# Fitting a minibinder to a DUF4440 protein

How can a small helical protein grip a surface that mixes aromatic rings, hydroxyl groups, charges and glycine-containing loops? Burying nonpolar surface is usually favorable, but polar groups that give up water need new partners. This is the problem posed by the target, a DUF4440 domain-containing protein from Bradyrhizobium.

Target sequence: MAARRSRTEDSMTDHEAVAKNVEAFRLAQIAADPKALDALCADDLSYSHSSGFLEDKAAFVANATDGKTEFLSITYKDPTIKIVGPAAIVRFHWMAEMMTGGQKVTNSLHILMNWLKQGDEWKLLSRSATKL

Starting binder: GMTREQAREVLAQLAEYGPETLAATMARKRPVIKSIPERLAKAVMTGDPDKATPEELEELFSVLVDLRT

The predicted pose of the binder on its target:
């Protein structure tokens, strides 16, 4: 049987793929890497900051990489991933040490991310933050 | 507290978001808010930390953190 080898037979589970991209997003945010952030986000991204301030993809990537905030560390505590068809619900406690406004500060948030499978790639479709 | 240089940086970054975003964010943080004080709006738009008290500058910094995270 010269059966065609499916990419699904050789690919990571959806859970593993989302977990990989969630970690990549954490690292890209620390690195302020516009190419990595652009690659991880869906074109239709809706990103809500803890203030309620909303950004589309272009605004998010620009503001995340403008050099005005430096994340010294970001920790995702107690992450959960729930796969629902082509959607993934990701939640965690977000803890960061950062420099902004010329000052060092720590912040702690509860994060909701929704990832969407687009072709073979999981992309961040929305993010929202609740202040703890 | 906050140095004059730090205060100017906070005010400059808040100015980029504009007065409507600033007012909305501050309203979410204060228990009872009617409007942003004109003095604070002017401090942000002119970048002049002398138009705000030290407590107000710390509040504005907290607003900036919420806008950046």
């Amino acid at each position: 049987m010269a059966a065609r080898r499916s990419r699904t037979e050789d690919s990571m589970t959806d859970h593993e793929a989302v977990a990989k991209n969630v970690e990549a997003f954490r690292l890209a945010q620390i690195a302020a890497d516009p190419k990595a952030l652009d690659a991880l986000c869906a074109d239709d991204l809706s990103y809500s900051h803890s203030s309620g301030f909303l950004e589309d993809k272009a605004a998010f990537v620009a503001n995340a990489t403008d050099g005005k905030t430096e994340f010294l560390s970001i920790t995702y505590k107690d992450p959960t991933i729930k796969i629902v068809g082509p959607a993934a619900i990701v939640r965690f406690h977000w803890m960061a040490e950062m420099m902004t406004g010329g000052q060092k500060v720590t912040n702690s948030l509860h994060i909701l991310m929704n990832w969407l499978k687009q072709g073979d790639e999981w992309k961040l479709l929305s993010r929202s933050a609740t202040k703890l | 507290g906050m140095t004059r240089e730090q205060a100017r940086e906070v005010l400059a970054q808040l100015a980029e978001y504009g007065p409507e975003t600033l007012a909305a964010t501050m309203a979410r943080k204060r228990p009872v808010i009617k409007s942003i004080p004109e003095r604070l709006a002017k401090a942000v738009m002119t970048g002049d930390p002398d138009k705000a008290t030290p407590e107000e500058l710390e509040e504005l910094f907290s607003v900036l953190v919420d806008l950046r995270t």

All structures and binding outcomes here are computed predictions, with no experimental measurements behind them.

Each mutant is made from the running best, initially the starting binder, and its swaps carry forward only if it takes that place. Target residues are always labelled as such; all others are the binder's.

## Y17E and T21V

Problem: Y17 in helix 1 and T21 in helix 2 both rest against target F53. Is Y17E/T21V expected to be affinity-enhancing or affinity-reducing?

Solution: Expected to be reducing. No reliable bound arrangement emerges. A carboxylate is probably a poor replacement for a ring beside phenylalanine, though T21V may share the blame.

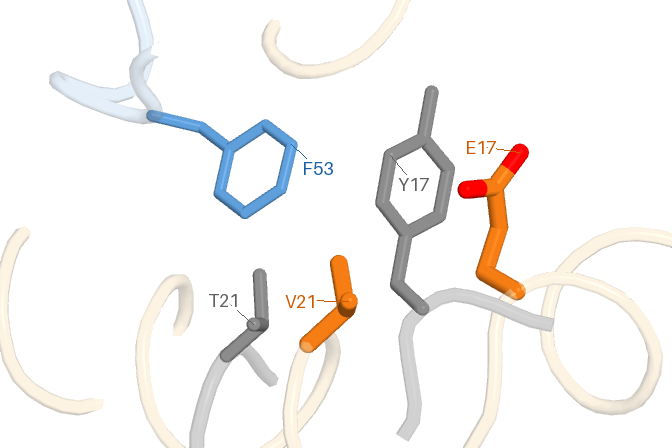
Y17E and T21V beside target F53, with old side chains gray, new ones orange and target residues blue. Each close-up shows one of several predicted models, with close polar atoms joined by dashes; a bond that most other predictions lack is treated as absent in the text.

## F61Y and V65I

Problem: In helix 4, F61 lies against target T100, Q103 and V105, and V65 against target V105 and N107. What verdict describes the predicted binding consequence of F61Y/V65I?

Solution: None. Y61 hydrogen-bonds to the backbone of target T100 and Q103 but leaves target V105, while I65 loses target N107. Gains and losses may roughly cancel, and neither swap is kept.

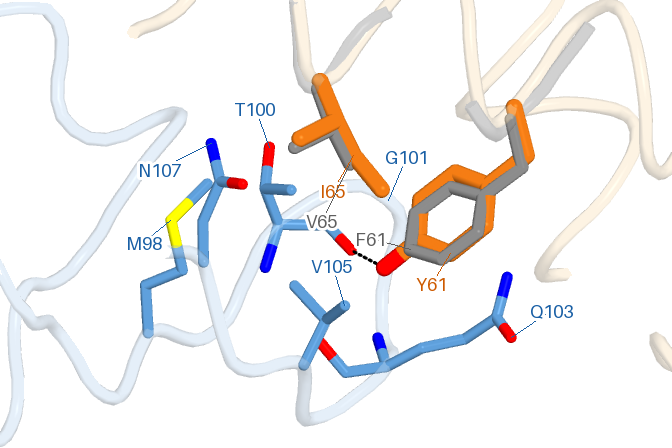
F61Y and V65I with target T100, Q103, V105 and N107.

## T25A

Problem: T25 in helix 2 presses against target S51. Would T25A hurt the binder's predicted grip?

Solution: No, it is expected to improve it, and this mutant becomes the running best. A25 only grazes target S51, suggesting that threonine's branched side chain crowds this loop.

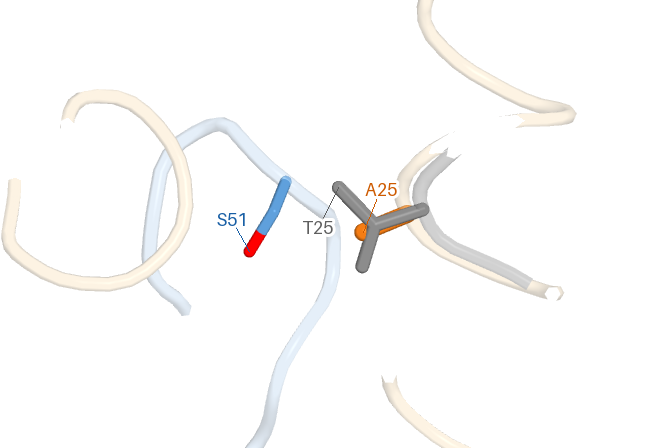
T25A beside target S51.

## Q6N, D66A and R68N

Problem: Q6 in helix 1 contacts target G102 and Q103. In helix 4, D66 holds target S50 and S51 through its backbone and salt-bridges target K131. R68 salt-bridges target D66 and hydrogen-bonds to target N63 and T69. Is Q6N/D66A/R68N predicted to bind tighter or looser than the running best?

Solution: Far looser, by prediction. The complex cannot be modelled with confidence. Removing both salt-bridging side chains is a plausible cause, but the swaps cannot be separated.

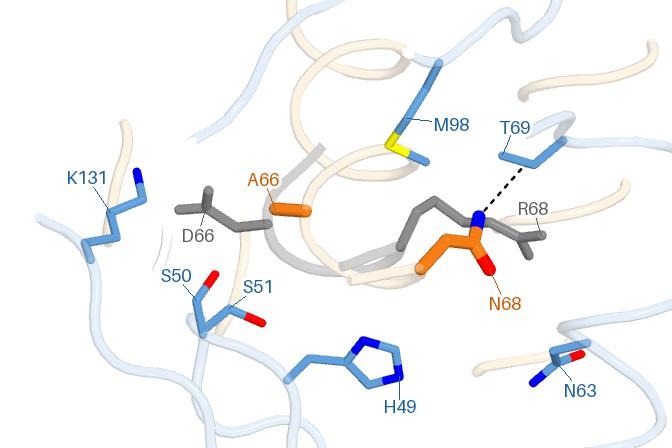
D66A and R68N with target S50, S51, N63, T69 and K131.

## I36L

Problem: Loop residue I36 makes no lasting target contact. Is I36L expected to enhance or reduce affinity?

Solution: Expected to reduce it. L36 also stays off the target, so the contacts do not explain the result.

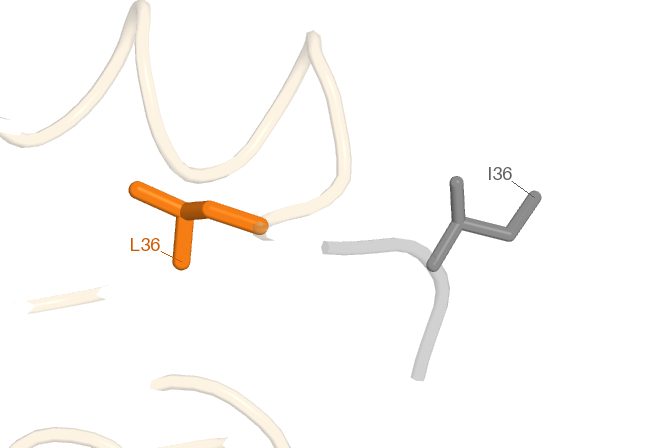
I36L, with the old binder laid onto the new pose and no target residue close enough to draw.

## V65Q and D66T

Problem: V65 sits on the strand carrying target V105, and D66 pairs with target K131. What does V65Q/D66T do to predicted binding?

Solution: Decline, and a large one. Q65 still meets target V105 and T66 keeps the backbone hydrogen bonds, but the salt bridge disappears. The lost charge probably matters, although polar glutamine may also suit the strand poorly.

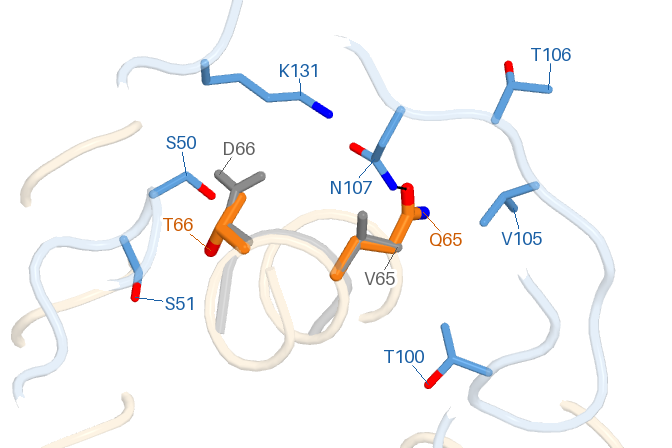
V65Q and D66T with target S50, S51, V105, N107 and K131.

## Q6Y, Q13E and D66T

Problem: Q6 hydrogen-bonds to the backbone of target G102, Q13 in helix 1 leans on target K68, and D66 pairs with target K131. Would Q6Y/Q13E/D66T hurt the modelled grip?

Solution: Yes, it is predicted to weaken binding greatly. No dependable pose is found. D66T again accompanies a steep loss, which casts suspicion on it without isolating it.

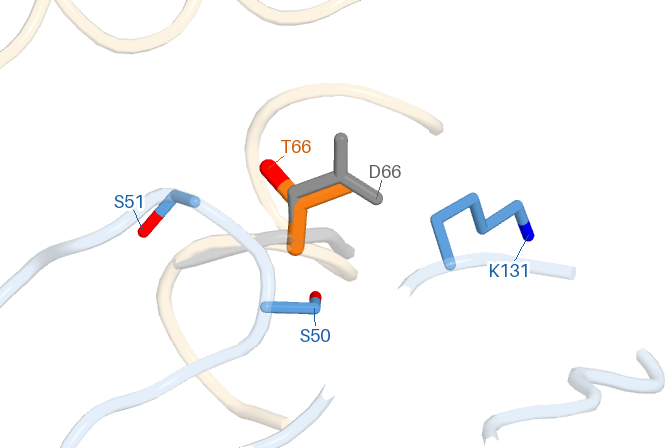
D66T with target S50, S51 and K131.

## M45E

Problem: M45 in helix 3 has no persistent target partner. Is M45E predicted to be a tighter or a looser binder?

Solution: Much looser in the prediction. E45 has no partner either, leaving the loss unexplained by contacts. A charge replacing a nonpolar side chain might disturb the binder's own fold.

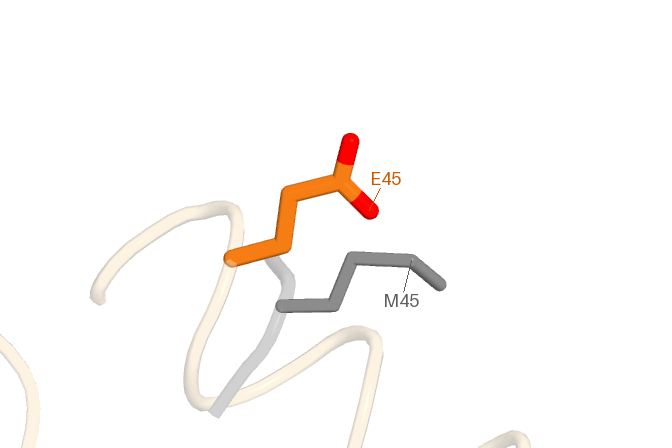
M45E, with no target residue near enough to show.

## M2F, Q6L and Q13E

Problem: M2, in the opening loop, touches target Q103; Q6 touches target G102 and Q103; and Q13 touches target K68. Is M2F/Q6L/Q13E expected to enhance or reduce affinity?

Solution: Expected to reduce it sharply. F2 disengages, E13 only skims target K68, and L6 meets target T100 and Q103 without the old hydrogen bond. Contacts of E9, V65 and R68 also change, so the swaps may unsettle the wider interface.

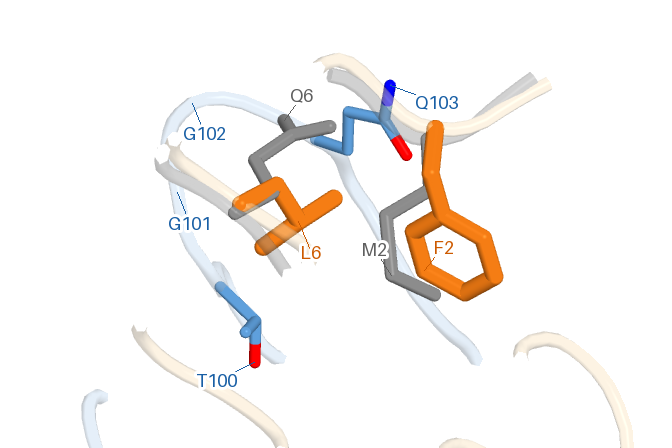
M2F and Q6L with target T100, G101, G102 and Q103.

## F61V

Problem: F61 spans target T100, Q103 and V105. Which word sums up the predicted binding consequence of F61V?

Solution: Decline. V61 reaches only target Q103, although binder T69 gains contact with target F71. Valine seems too short to cover the patch that a ring covers.

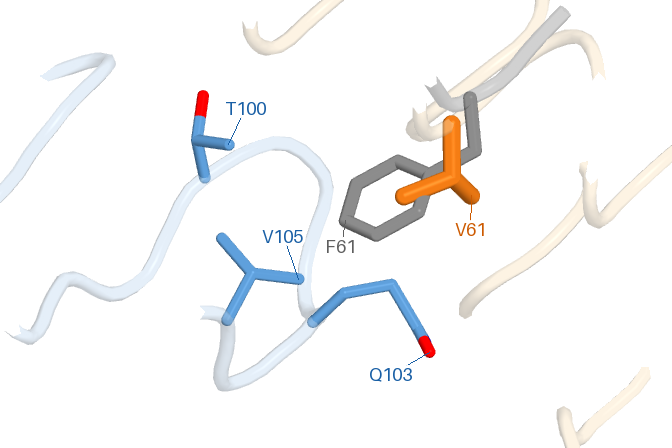
F61V with target T100, Q103 and V105.

## R68Y

Problem: R68 salt-bridges target D66 and hydrogen-bonds to target T69 and the backbone of target N63. Would R68Y hurt the predicted grip?

Solution: Yes, binding is expected to weaken. Y68 merely rests on target T69, while Q13 trades target K68 for a hydrogen bond to target T100. A neutral ring apparently cannot replace arginine's charge and multiple hydrogen-bond donors.

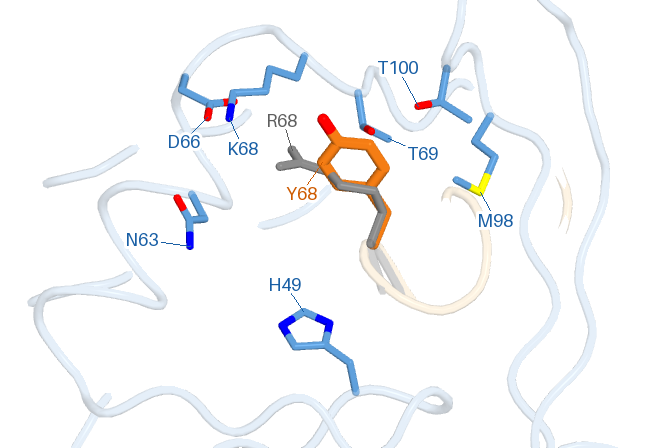
R68Y with target N63, D66, K68, T69 and T100.

## P54D, S62A and R68N

Problem: In helix 4, P54 and S62 lack stable target contacts, while R68 links target N63, D66 and T69. Is P54D/S62A/R68N modelled as tighter or looser than the running best?

Solution: Modelled as looser. N68 exchanges that network for a hydrogen bond to target T100. This fits a need for arginine's reach and charge, though the other swaps may contribute.

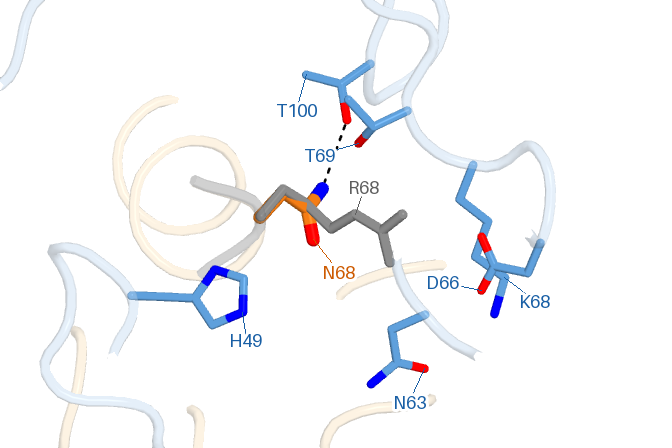
R68N with target N63, D66, T69 and T100.

## Q13M, K29R and I36L

Problem: Q13 leans on target K68, K29 in helix 2 sits near the like-charged target K131, and I36 is off the interface. Is Q13M/K29R/I36L expected to enhance or reduce affinity?

Solution: Expected to enhance it, so all three swaps join the running best. M13 and R29 keep the same neighbors, L36 stays off the target, and Q6 settles against target G102. Methionine may suit lysine's hydrocarbon stem. Since I36L alone is unfavorable, the gain probably comes from the other swaps or the combination.

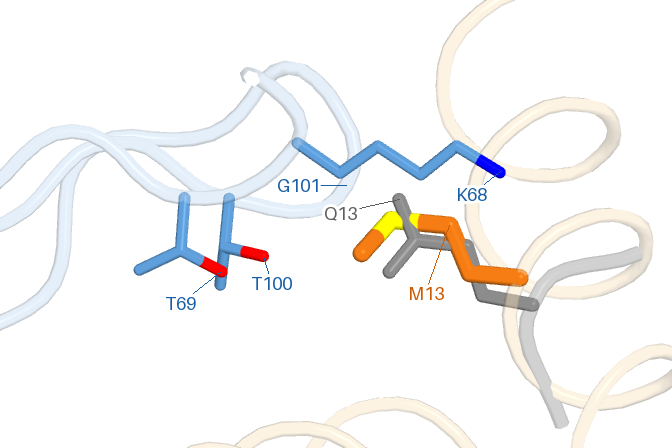
Q13M with target K68, T69, T100 and G101.

## R29K and A52L

Problem: R29 lies near target K131, and loop residue A52 has no regular target contact. What is the predicted binding consequence of R29K/A52L?

Solution: Decline. K29 faces the same like charge, L52 gains no partner, and Q6 loses its packing against target G102. Arginine may be preferable at 29, but the contacts reveal little and A52L could be responsible.

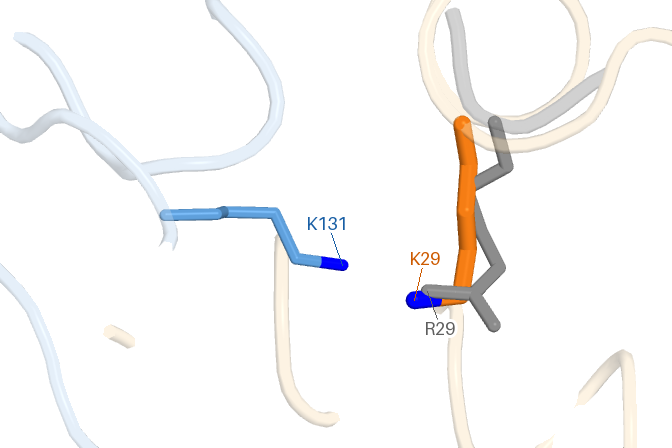
R29K beside target K131.

## E16D, R29F and F61E

Problem: E16 in helix 1 salt-bridges target K68, R29 neighbors target K131, and F61 covers target T100, Q103 and V105. Would E16D/R29F/F61E hurt the modelled grip?

Solution: Yes, weaker binding is predicted. D16 keeps the bridge, F29 leaves the target, and binder D66 adds a hydrogen bond to target S50. E61 contacts only target Q103, with a hydrogen bond. As with F61V, lost ring coverage is a likely contributor.

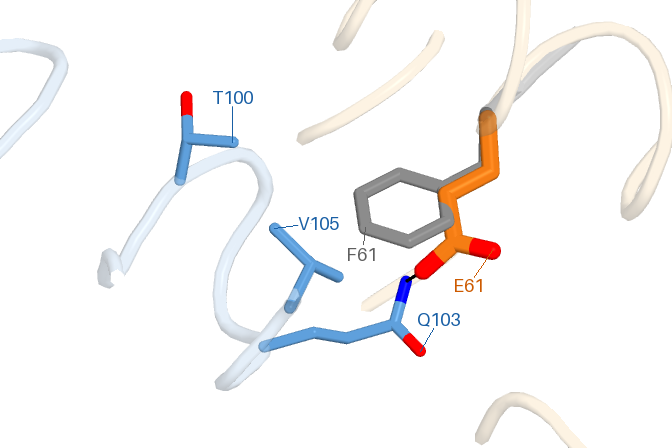
F61E with target T100, Q103 and V105.

## E16D, A25G and R28Y

Problem: E16 pairs with target K68, A25 grazes target S51, and R28 in helix 2 hydrogen-bonds to that serine's backbone. Is E16D/A25G/R28Y predicted to bind tighter or looser?

Solution: Predicted to be looser. D16 retains the bridge, but G25 and Y28 both leave target S51, with Y28 lying against target K131. Releasing that loop may be costly, and glycine may destabilize the helix.

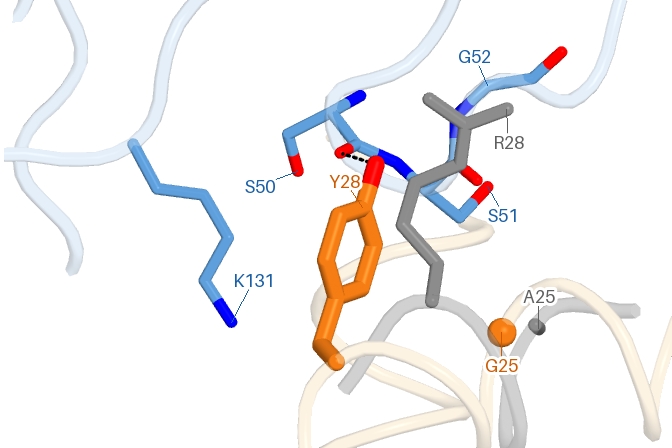
A25G and R28Y with target S50, S51, G52 and K131.

## D66Q and R68A

Problem: Binder D66 pairs with target K131, and binder R68 with target D66. Is D66Q/R68A expected to enhance or reduce affinity?

Solution: Expected to reduce it greatly. Q66 keeps backbone bonds to target S50 and S51, while A68 only brushes target H49, T69 and F71. Both salt bridges vanish, suggesting that backbone bonding cannot make up for them.

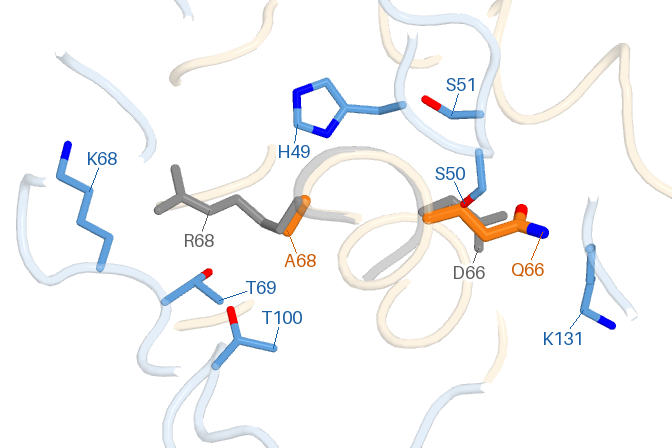
D66Q and R68A with target H49, S50, S51, T69 and K131.

## E9A, M13E and A25V

Problem: E9 in helix 1 touches target G101, M13 lies along target K68, and A25 grazes target S51. What verdict describes the predicted binding consequence of E9A/M13E/A25V?

Solution: Decline, by a wide margin. A9 keeps its contact, E13 leaves target K68 to hydrogen-bond with target T100 and G101, and Q6 loses target G102. V25 presses on target S51, perhaps restoring the crowding suspected for threonine. No swap can be blamed alone.

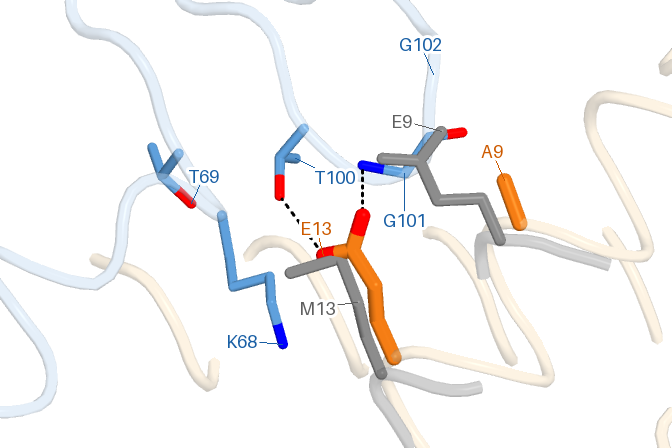
E9A and M13E with target K68, T100, G101 and G102.

## A27S and V32G

Problem: Neither A27 in helix 2 nor loop residue V32 consistently touches the target. Would A27S/V32G hurt the predicted grip?

Solution: No, it is expected to improve it, and both swaps are kept. S27 and G32 also stay off the target, so contacts offer no explanation. A subtle change in the binder's shape is possible.

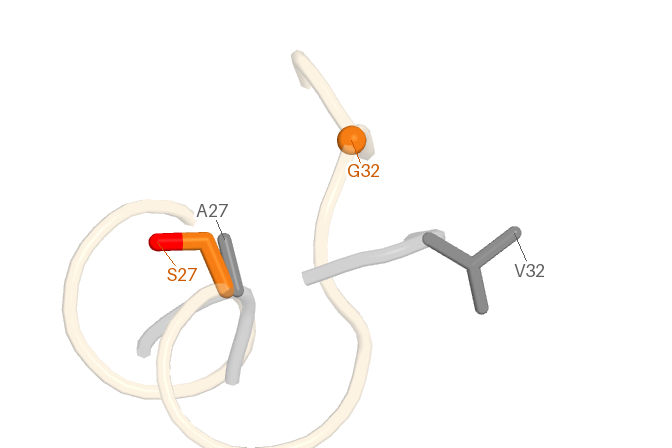
A27S and V32G, with no target residue close enough to draw.

## What this target wants

The best design overall carries Q13M, T25A, A27S, K29R, V32G and I36L. Its interface is confidently modelled, and its predicted binding is far better than the starting binder's.

Final binder: GMTREQAREVLAMLAEYGPETLAAAMSRRRPGIKSLPERLAKAVMTGDPDKATPEELEELFSVLVDLRT

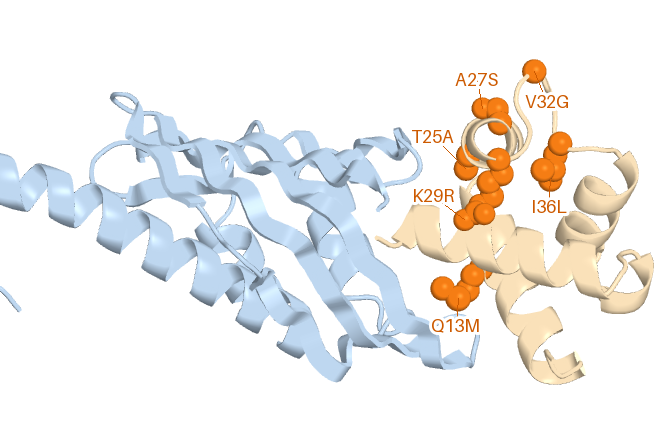
The final complex, with the target pale blue, the binder pale orange and side chains that differ from the start as orange spheres.

The predictions favor an interface built around the binder's C-terminal end: aspartate at 66 facing target K131, arginine at 68 facing target D66, and an aromatic ring at 61 over target T100 and Q103. Binder L67 and T69, never varied, add hydrogen bonds and contact target F53 and W94, respectively.

Elsewhere, mostly on the evidence of combined swaps, they favor glutamine at 6 beside target G102, methionine at 13 along target K68, and tyrosine at 17 with threonine at 21 against target F53. Either acid at 16 can bridge to target K68. Near target S51 and K131, they favor a small alanine at 25 and, less certainly, arginines at 28 and 29.

The predictions argue against neutralizing 66 or 68, removing the ring at 61, placing a branched side chain at 25, or introducing glutamate at 13, 17 or 45. Positions that never steadily touch the target also deserve care, since swaps there move predicted binding in both directions.